# Fitting a minibinder to a Deinococcus DUF306 protein

The starting design is a 90-residue minibinder that lies mainly against the strands of its target, a DUF306 domain-containing protein from Deinococcus. The target sequence may represent just one domain.

Target: MSRSFPLLLALLCTTSFARTAVPAPLIGIWEQDQPVQTGAPPARLAISGAQLRGTYGCGRFEGRVSAAANSLTVRASMLPPAPNERCLYATTLPFVHDLNTVQRYVVSRDHLLVFAAGTRLSFNRIGFVTPAEK

Starting design: NEDEVLDKLAIYKEKDFDLEKVPDKAVEKAEKAEPYPLGKVLDKVQEKGFEFEKYFEKNGFLILKYKKDEDNVLVLFVDDNGYYSSVEVQ

Predicted complex (target, then binder):
């Protein structure tokens, strides 16, 4: 009944930290189409909502993404390595660093290109992310 | 100057253009052309109604195809540093 109650609810809705969900074309499972070096498997990214998870070689990483128009920001970190693993972690860390320097992207139905400082990363869509419900 | 470079982008008809048949000479010209940051050019290309469709990699460049309609196609030659140049494909 008080007008302040509806206004308070409206203010909370507008300040719900405007969801930073990435545009729909970015959502999906992506595989790098350019081997970076050596015999490591290509990187894979799963992007859903504002979350990113991925692998490169035996390294795993996860983080947050935000995107608008053609700009992209990635904040990702390595997950702890498995004990006694000595394989390809040296290649994973530079890749994650490159991801964290991304500023621009372009995306189509099947292709994702991201442009990091001093390098470009190219991906093909290999899957879709289903909603977490059900 | 990004605005001047945008005015110099060559426009093609899709039927007259094959991304995978871009000649080596065009890539060589892109290597020598003045590079520009991708930033505003992507925004401008999108504002003009062009959409990224696909790319082809040749000689260390990504050649991006943007399409507005069958009569309006353009390409950007993008290097590993995220800089682009515009070069006519003959």
């Amino acid at each position: 009944m008080s007008r302040s109650f509806p206004l308070l609810l409206a203010l909370l809705c507008t300040t719900s930290f405007a969801r930073t969900a990435v545009p729909a074309p970015l959502i999906g499972i992506w595989e790098q189409d350019q081997p970076v070096q050596t015999g490591a498997p290509p990187a894979r990214l799963a992007i859903s909502g504002a979350q990113l998870r991925g692998t490169y070689g035996c390294g795993r990483f996860e983080g947050r993404v935000s995107a608008a128009a053609n700009s992209l920001t990635v904040r990702a970190s390595m997950l702890p390595p498995a004990p006694n693993e000595r394989c390809l972690y040296a290649t994973t860390l530079p890749f994650v660093h490159d991801l964290n320097t991304v500023q621009r992207y372009v995306v189509s139905r099947d292709h994702l290109l991201v442009f990091a400082a001093g390098t470009r990363l190219s991906f093909n869509r290999i899957g879709f992310v289903t909603p977490a419900e059900k | 100057n990004e605005d001047e470079v945008l005015d110099k982008l060559a426009i093609y008809k899709e039927k007259d253009f094959d991304l995978e048949k871009v000649p080596d000479k065009a890539v060589e010209k892109a290597e020598k052309a003045e590079p520009y940051p991708l930033g505003k050019v992507l925004d401008k290309v999108q504002e003009k109604g062009f959409e990224f469709e696909k790319y082809f990699e040749k000689n260390g460049f990504l050649i991006l195809k943007y399409k507005k309609d069958e009569d309006n196609v353009l390409v950007l030659f993008v290097d590993d540093n995220g800089y682009y140049s515009s070069v006519e494909v003959q």

The binder's first strand supplies F52 and Y55, which rest on a patch around target H111 and L113. Binder L38 and V78 meet target F115, the third helix reaches target N70, and binder E57 and D80 form salt bridges with target R120.

All structures and binding effects here come from computation, not experiment. Each round makes two replacements in the current lead, the best design so far. Replaced residues are always the binder's, and the partners they touch are the target's.

## Round 1: D to E at position 43, L to F at position 64

Helix residue D43 hydrogen-bonds to N70, and strand residue L64 grazes L113. What happens when both grow?

Prediction: Binding is much less likely, by the model, which finds no reliable pose. Crowding is possible, but neither replacement can be singled out.

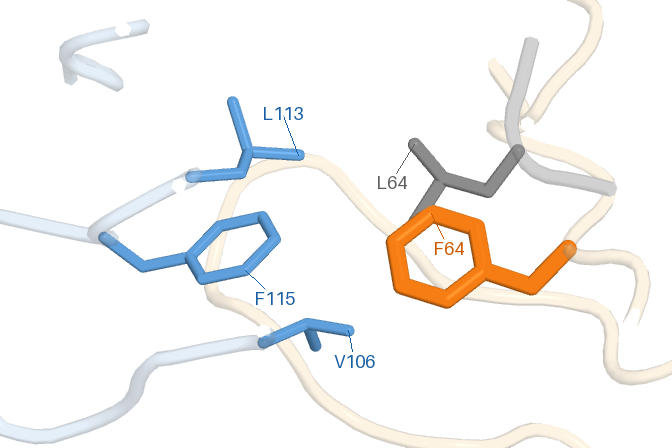
L to F at position 64 near target V106, L113 and F115, with the old side chain gray, the new one orange and target residues blue. Dashes in these pictures mark polar contacts in a single prediction; some don't hold up in repeat predictions, and the text doesn't count them.

## Round 2: V to I at position 78, D to K at position 80

Strand residue V78 rests on F115, and loop residue D80 pairs with R120. How do extra bulk and a reversed charge fare?

Prediction: The predicted effect is positive, and this becomes the current lead. I78 stays on F115, K80 only brushes R120 and its neighbors, and binder Y55 and L64 gain packing against target D33 and L113. A better nonpolar fit may outweigh the lost salt bridge.

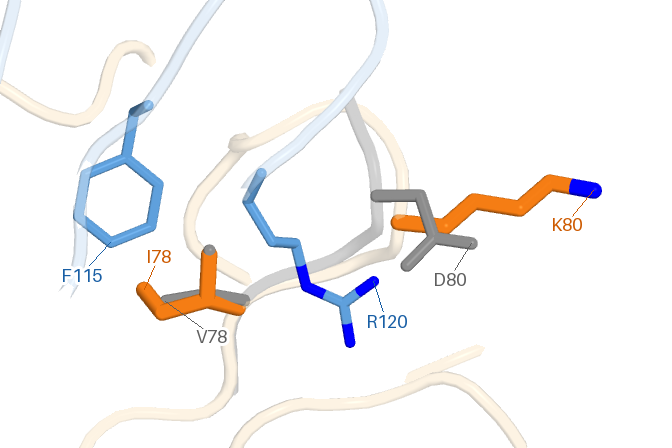
D to K at position 80 and V to I at position 78, with target F115 and R120.

## Round 3: E to Q at position 53, F to Y at position 61

E53 bonds to S108 through its backbone, while F61, on the second strand, skims R120. Do conservative replacements matter here?

Prediction: Predicted affinity is lower. Both contacts persist, but packing shifts elsewhere, with binder I78 leaving target F115. The local contacts offer no clear explanation.

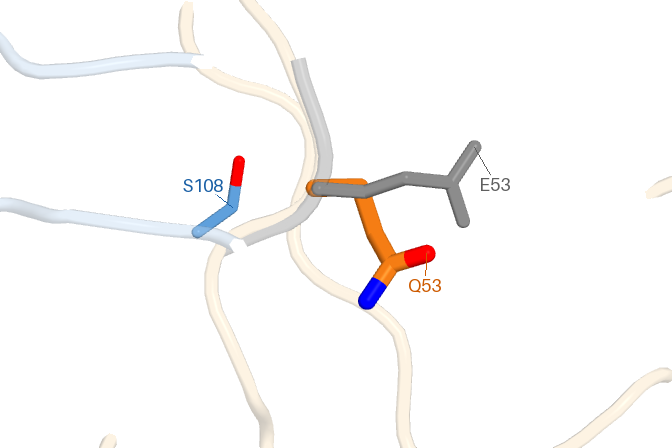
E to Q at position 53, with target S108.

## Round 4: F to S at position 52, L to E at position 62

F52 covers V106, V107, S108, H111 and L113. Strand residue L62 lies against L113 and R120. What do polar side chains do here?

Prediction: A large predicted loss follows, with no dependable pose. Removing two nonpolar side chains probably strips the cover from target L113.

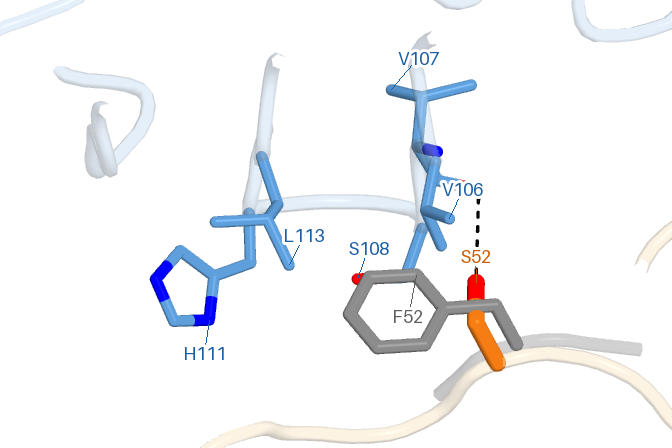
F to S at position 52, with target V106, V107, S108, H111 and L113.

## Round 5: Y to S at position 55, E to A at position 57

Y55 hydrogen-bonds to D33 and packs against it, H111, L113 and S122. E57 pairs with R120. What follows from shortening both?

Prediction: The pair is predicted to be severely damaging. S55 hardly reaches L113, and A57 has no lasting partner. Losing the ring and the salt bridge plausibly leaves this strand poorly anchored.

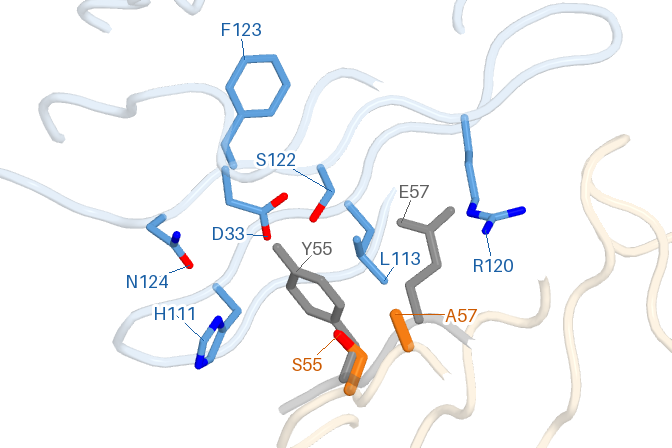
Y to S at position 55 and E to A at position 57, with target residues including D33, H111, L113 and R120.

## Round 6: K to D at position 54, K to D at position 80

Strand residue K54 grazes H111, and K80 brushes G118, T119 and R120. How does the interface take two acids?

Prediction: The predicted effect is negative. D54 hydrogen-bonds to H111, but D80 does not recover its salt bridge, and binder G60 loses a backbone bond to target R120. Those subtle shifts may offset the new bond.

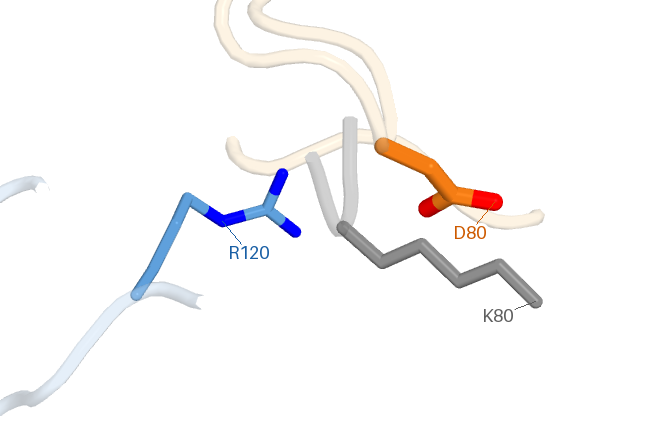
K to D at position 80, with target R120.

## Round 7: E to D at position 53, G to R at position 60

E53 and loop residue G60 make backbone hydrogen bonds to S108 and R120, respectively. Do their side chains matter?

Prediction: Predicted affinity is far lower. D53 keeps its bond, whereas R60 makes no steady contact. The loop may need glycine's flexibility, or the new arginine may repel target R120.

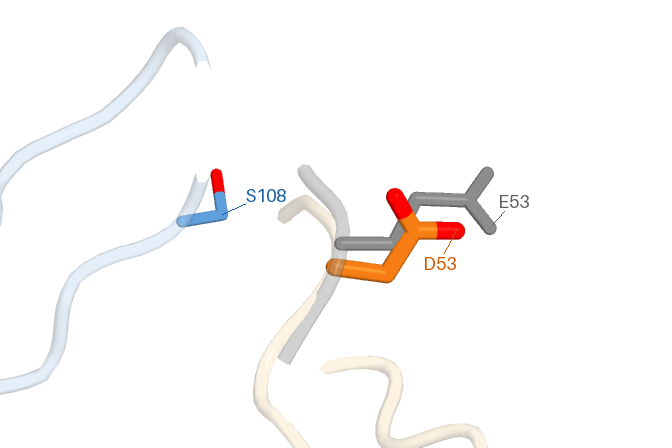
E to D at position 53, with target S108.

## Round 8: L to Y at position 38, L to F at position 64

Loop residue L38 touches F115, and L64 now packs against L113. What do aromatic rings do in their place?

Prediction: The model rates binding much less likely and cannot place the binder confidently. Both variants carrying F64 behave this way, suggesting limited room there, though it is never tested alone.

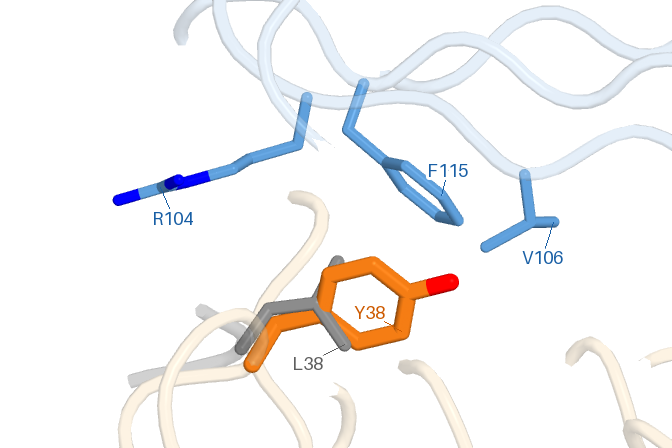
L to Y at position 38, laid onto the earlier design's pose, with target R104, V106 and F115.

## Round 9: Y to I at position 55, E to L at position 57

Y55 bonds to D33 and covers H111 and L113, while E57 pairs with R120. How do purely nonpolar substitutes compare?

Prediction: The predicted loss is large, and the pose is uncertain. Neither side chain can hydrogen-bond, so hydrophobic bulk alone seems insufficient here.

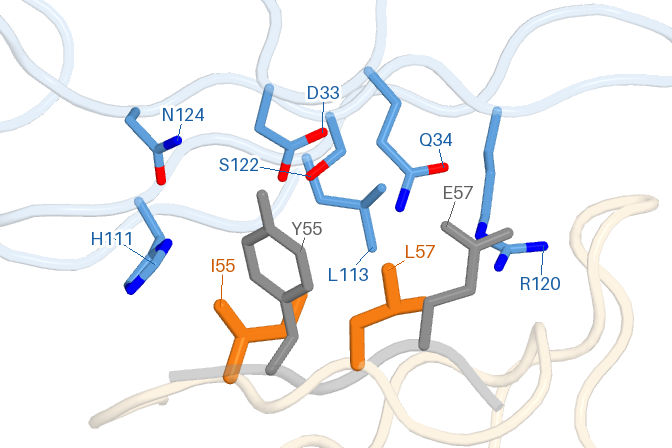
Y to I at position 55 and E to L at position 57, with target residues including D33, H111, L113 and R120.

## Round 10: Y to S at position 12, K to S at position 80

Loop residue Y12 has no steady partner, and K80 lightly touches R120 and its neighbors. What does serine at both sites bring?

Prediction: The predicted effect is strongly negative. S12 stays clear of the target, and S80 skims R120. Such small contact changes explain little; Y12 might support the binder's own fold.

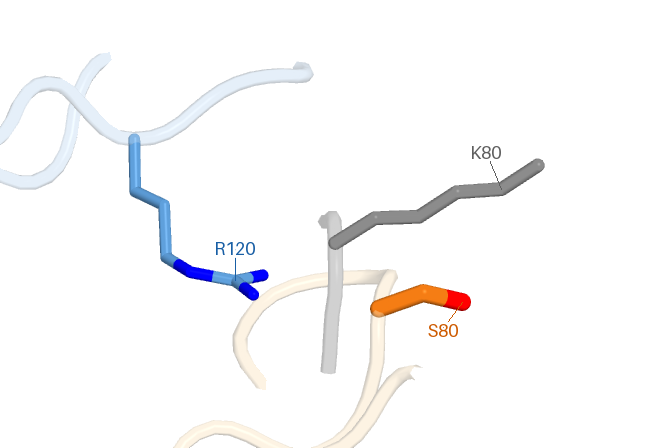
K to S at position 80, with target R120.

## Round 11: E to V at position 51, G to N at position 82

E51, on the first strand, has no lasting contact. G82, on the fourth, just reaches F115. What changes with valine and asparagine?

Prediction: A predicted gain makes this the current lead. V51 still has no partner, but N82 packs against F115 and hydrogen-bonds to R120 and the backbones of A116 and T119. This network probably outweighs some packing lost elsewhere, although V51 could also help by favoring the strand.

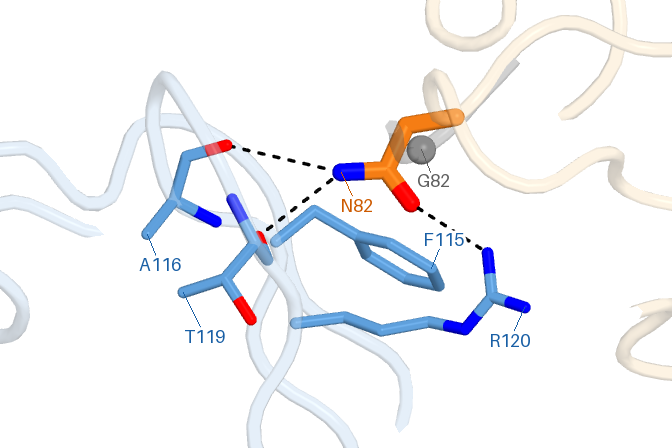
G to N at position 82, with target F115, A116, T119 and R120.

## Round 12: D to Y at position 43, Y to D at position 55

D43 bonds to N70. Y55 bonds to D33 and rests on H111, L113 and S122. What if acid and ring trade places?

Prediction: The swap is predicted to be highly damaging, leaving no trustworthy pose. D55 would remove the ring and put negative charge near target D33, and Y43 may add to the loss.

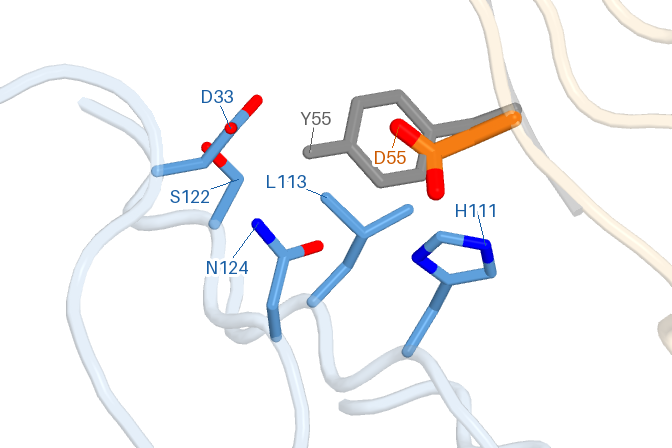
Y to D at position 55, laid onto the earlier design's pose, with target residues including D33, H111 and L113.

## Round 13: Q to W at position 46, Y to Q at position 55

Helix residue Q46 touches A69 and bonds to N70, while Y55 spans D33, H111, L113 and S122. How do tryptophan and glutamine serve?

Prediction: Predicted affinity falls sharply, with no convincing pose. Glutamine can hydrogen-bond but lacks tyrosine's broad face, which may matter, and W46 could also crowd the target loop.

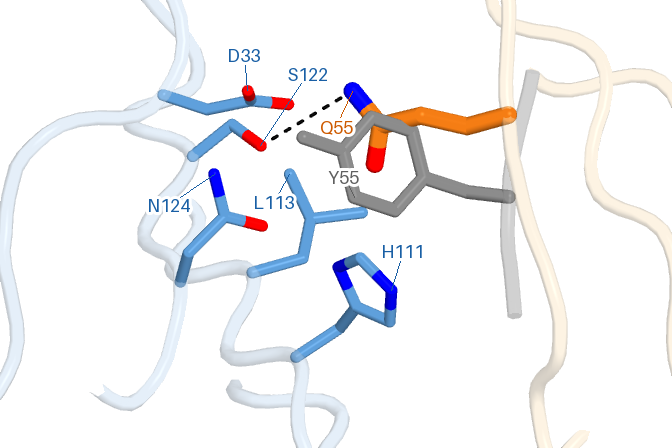
Y to Q at position 55, with target residues including D33, H111 and L113.

## Round 14: E to L at position 4, K to D at position 54

E4, in the first helix, has no steady partner, and K54 grazes H111. What does this combination do?

Prediction: By the model, binding is far less likely, and the pose is unresolved. Contacts do not explain this. D54 keeps a pose in round 6, so L4 or the combination may be responsible.

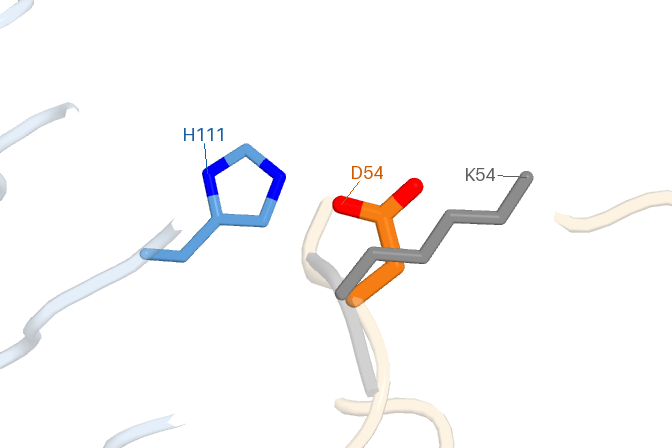
K to D at position 54, laid onto the earlier design's pose, with target H111.

## Round 15: L to N at position 42, E to H at position 57

Helix residue L42 packs against N70 and V106 and makes a backbone bond to N70. E57 now only skims Q34 and R120. How do asparagine and histidine fit?

Prediction: The result is a predicted loss. H57 bonds to S122, but N42 retains only V106, and binder N82 loses its bond to target R120. Reduced nonpolar coverage at position 42 may contribute.

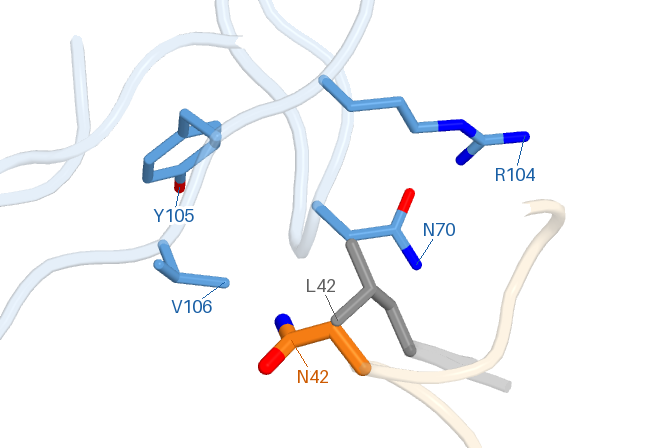
L to N at position 42, with target N70, R104, Y105 and V106.

## Round 16: L to F at position 42, K to D at position 54

L42 lies against N70 and V106, and K54 brushes H111. What comes of pairing a ring with an acid?

Prediction: The pair is predicted to be advantageous and becomes the current lead. F42 extends its packing to R104 and F115, D54 bonds to H111, and binder L38 and G39 engage target R104. Since D54 also appears in two losses, the broader ring is the likelier source, though not an isolated one.

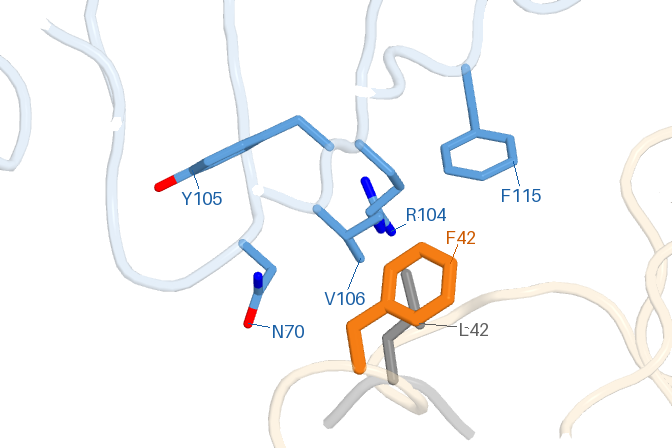
L to F at position 42, with target N70, R104, Y105, V106 and F115.

## Round 17: Y to F at position 66, S to K at position 85

Y66, on the second strand, grazes V106. S85, on the fourth, has no steady partner. What do these replacements alter?

Prediction: They are predicted to be tolerated, with about the same affinity, so the current lead stays. F66 packs against V106 and K85 remains unengaged. Binder L38 and G39 release target R104, perhaps canceling any benefit.

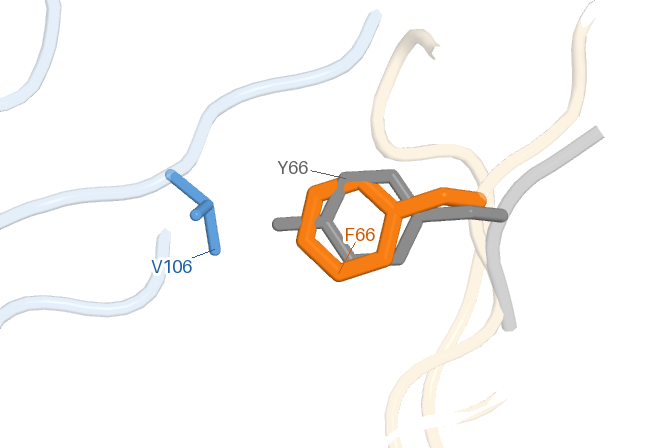
Y to F at position 66, with target V106.

## Round 18: D to L at position 54, I to M at position 78

D54 bonds to H111, and I78 rests on F115. How do leucine and methionine compare?

Prediction: The predicted effect is heavily negative, with no reliable pose. Leucine cannot make the side-chain bond, and flexible methionine may brace the strand less well than valine or isoleucine.

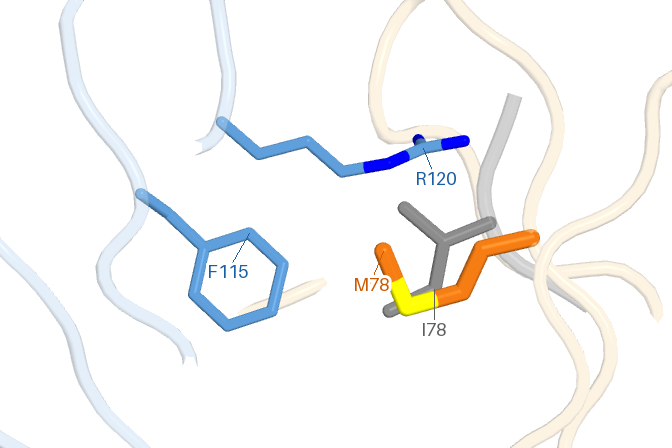
I to M at position 78, with target F115 and R120.

## Round 19: L to F at position 38, Y to F at position 66

L38 packs against R104 and F115, while Y66 skims V106. What does phenylalanine at both sites do?

Prediction: Predicted affinity is much lower. F38 keeps both partners, but F66 has none, and binder G39, F42 and D43 lose contacts with target R104 or N70. With F66 tolerated in round 17, the likelier cause is F38 displacing its neighbors.

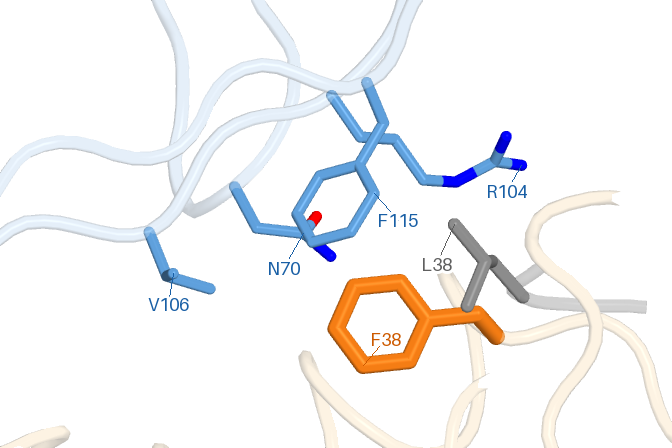
L to F at position 38, with target N70, R104, V106 and F115.

## The final design

The best design comes from round 16 and carries V51, N82, I78, K80, F42 and D54. Its predicted affinity is far higher than the starting design's, and its modelled interface is confident.

Final design: NEDEVLDKLAIYKEKDFDLEKVPDKAVEKAEKAEPYPLGKVFDKVQEKGFVFEDYFEKNGFLILKYKKDEDNVLVLFIDKNNYYSSVEVQ

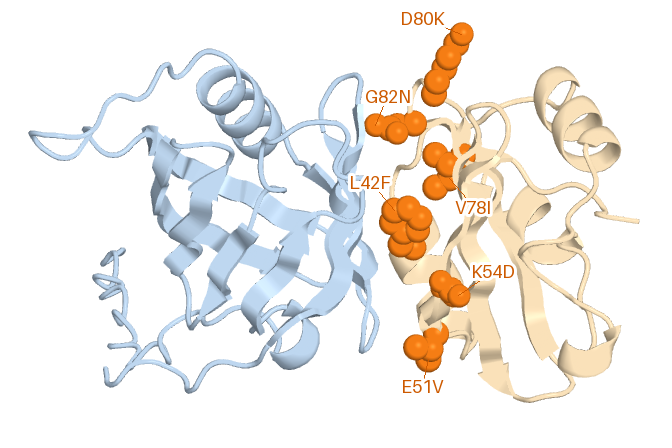
The final complex, with the target pale blue, the binder pale orange and side chains that differ from the start as orange spheres.

## What this target wants

The predictions favor nonpolar cover over target V106, L113 and F115: phenylalanine at binder positions 42 and 52, leucine at 38 and 62, and a branched residue such as isoleucine at 78. Binder position 55 appears to need tyrosine, whose ring packs while its hydroxyl can bond to target D33.

Around this core, they favor well-placed polar contacts: binder N82 to target A116, T119 and R120, binder D43 to N70, binder D54 to H111, and backbone bonds from binder G39, E53, G60 and D79. A salt bridge from position 80 seems dispensable.

They disfavor rings at binder positions 38 and 64, polar residues at 42, 52 and 62, arginine at 60, and every substitute tried for Y55. Because all replacements come in pairs, each single-position preference remains an inference.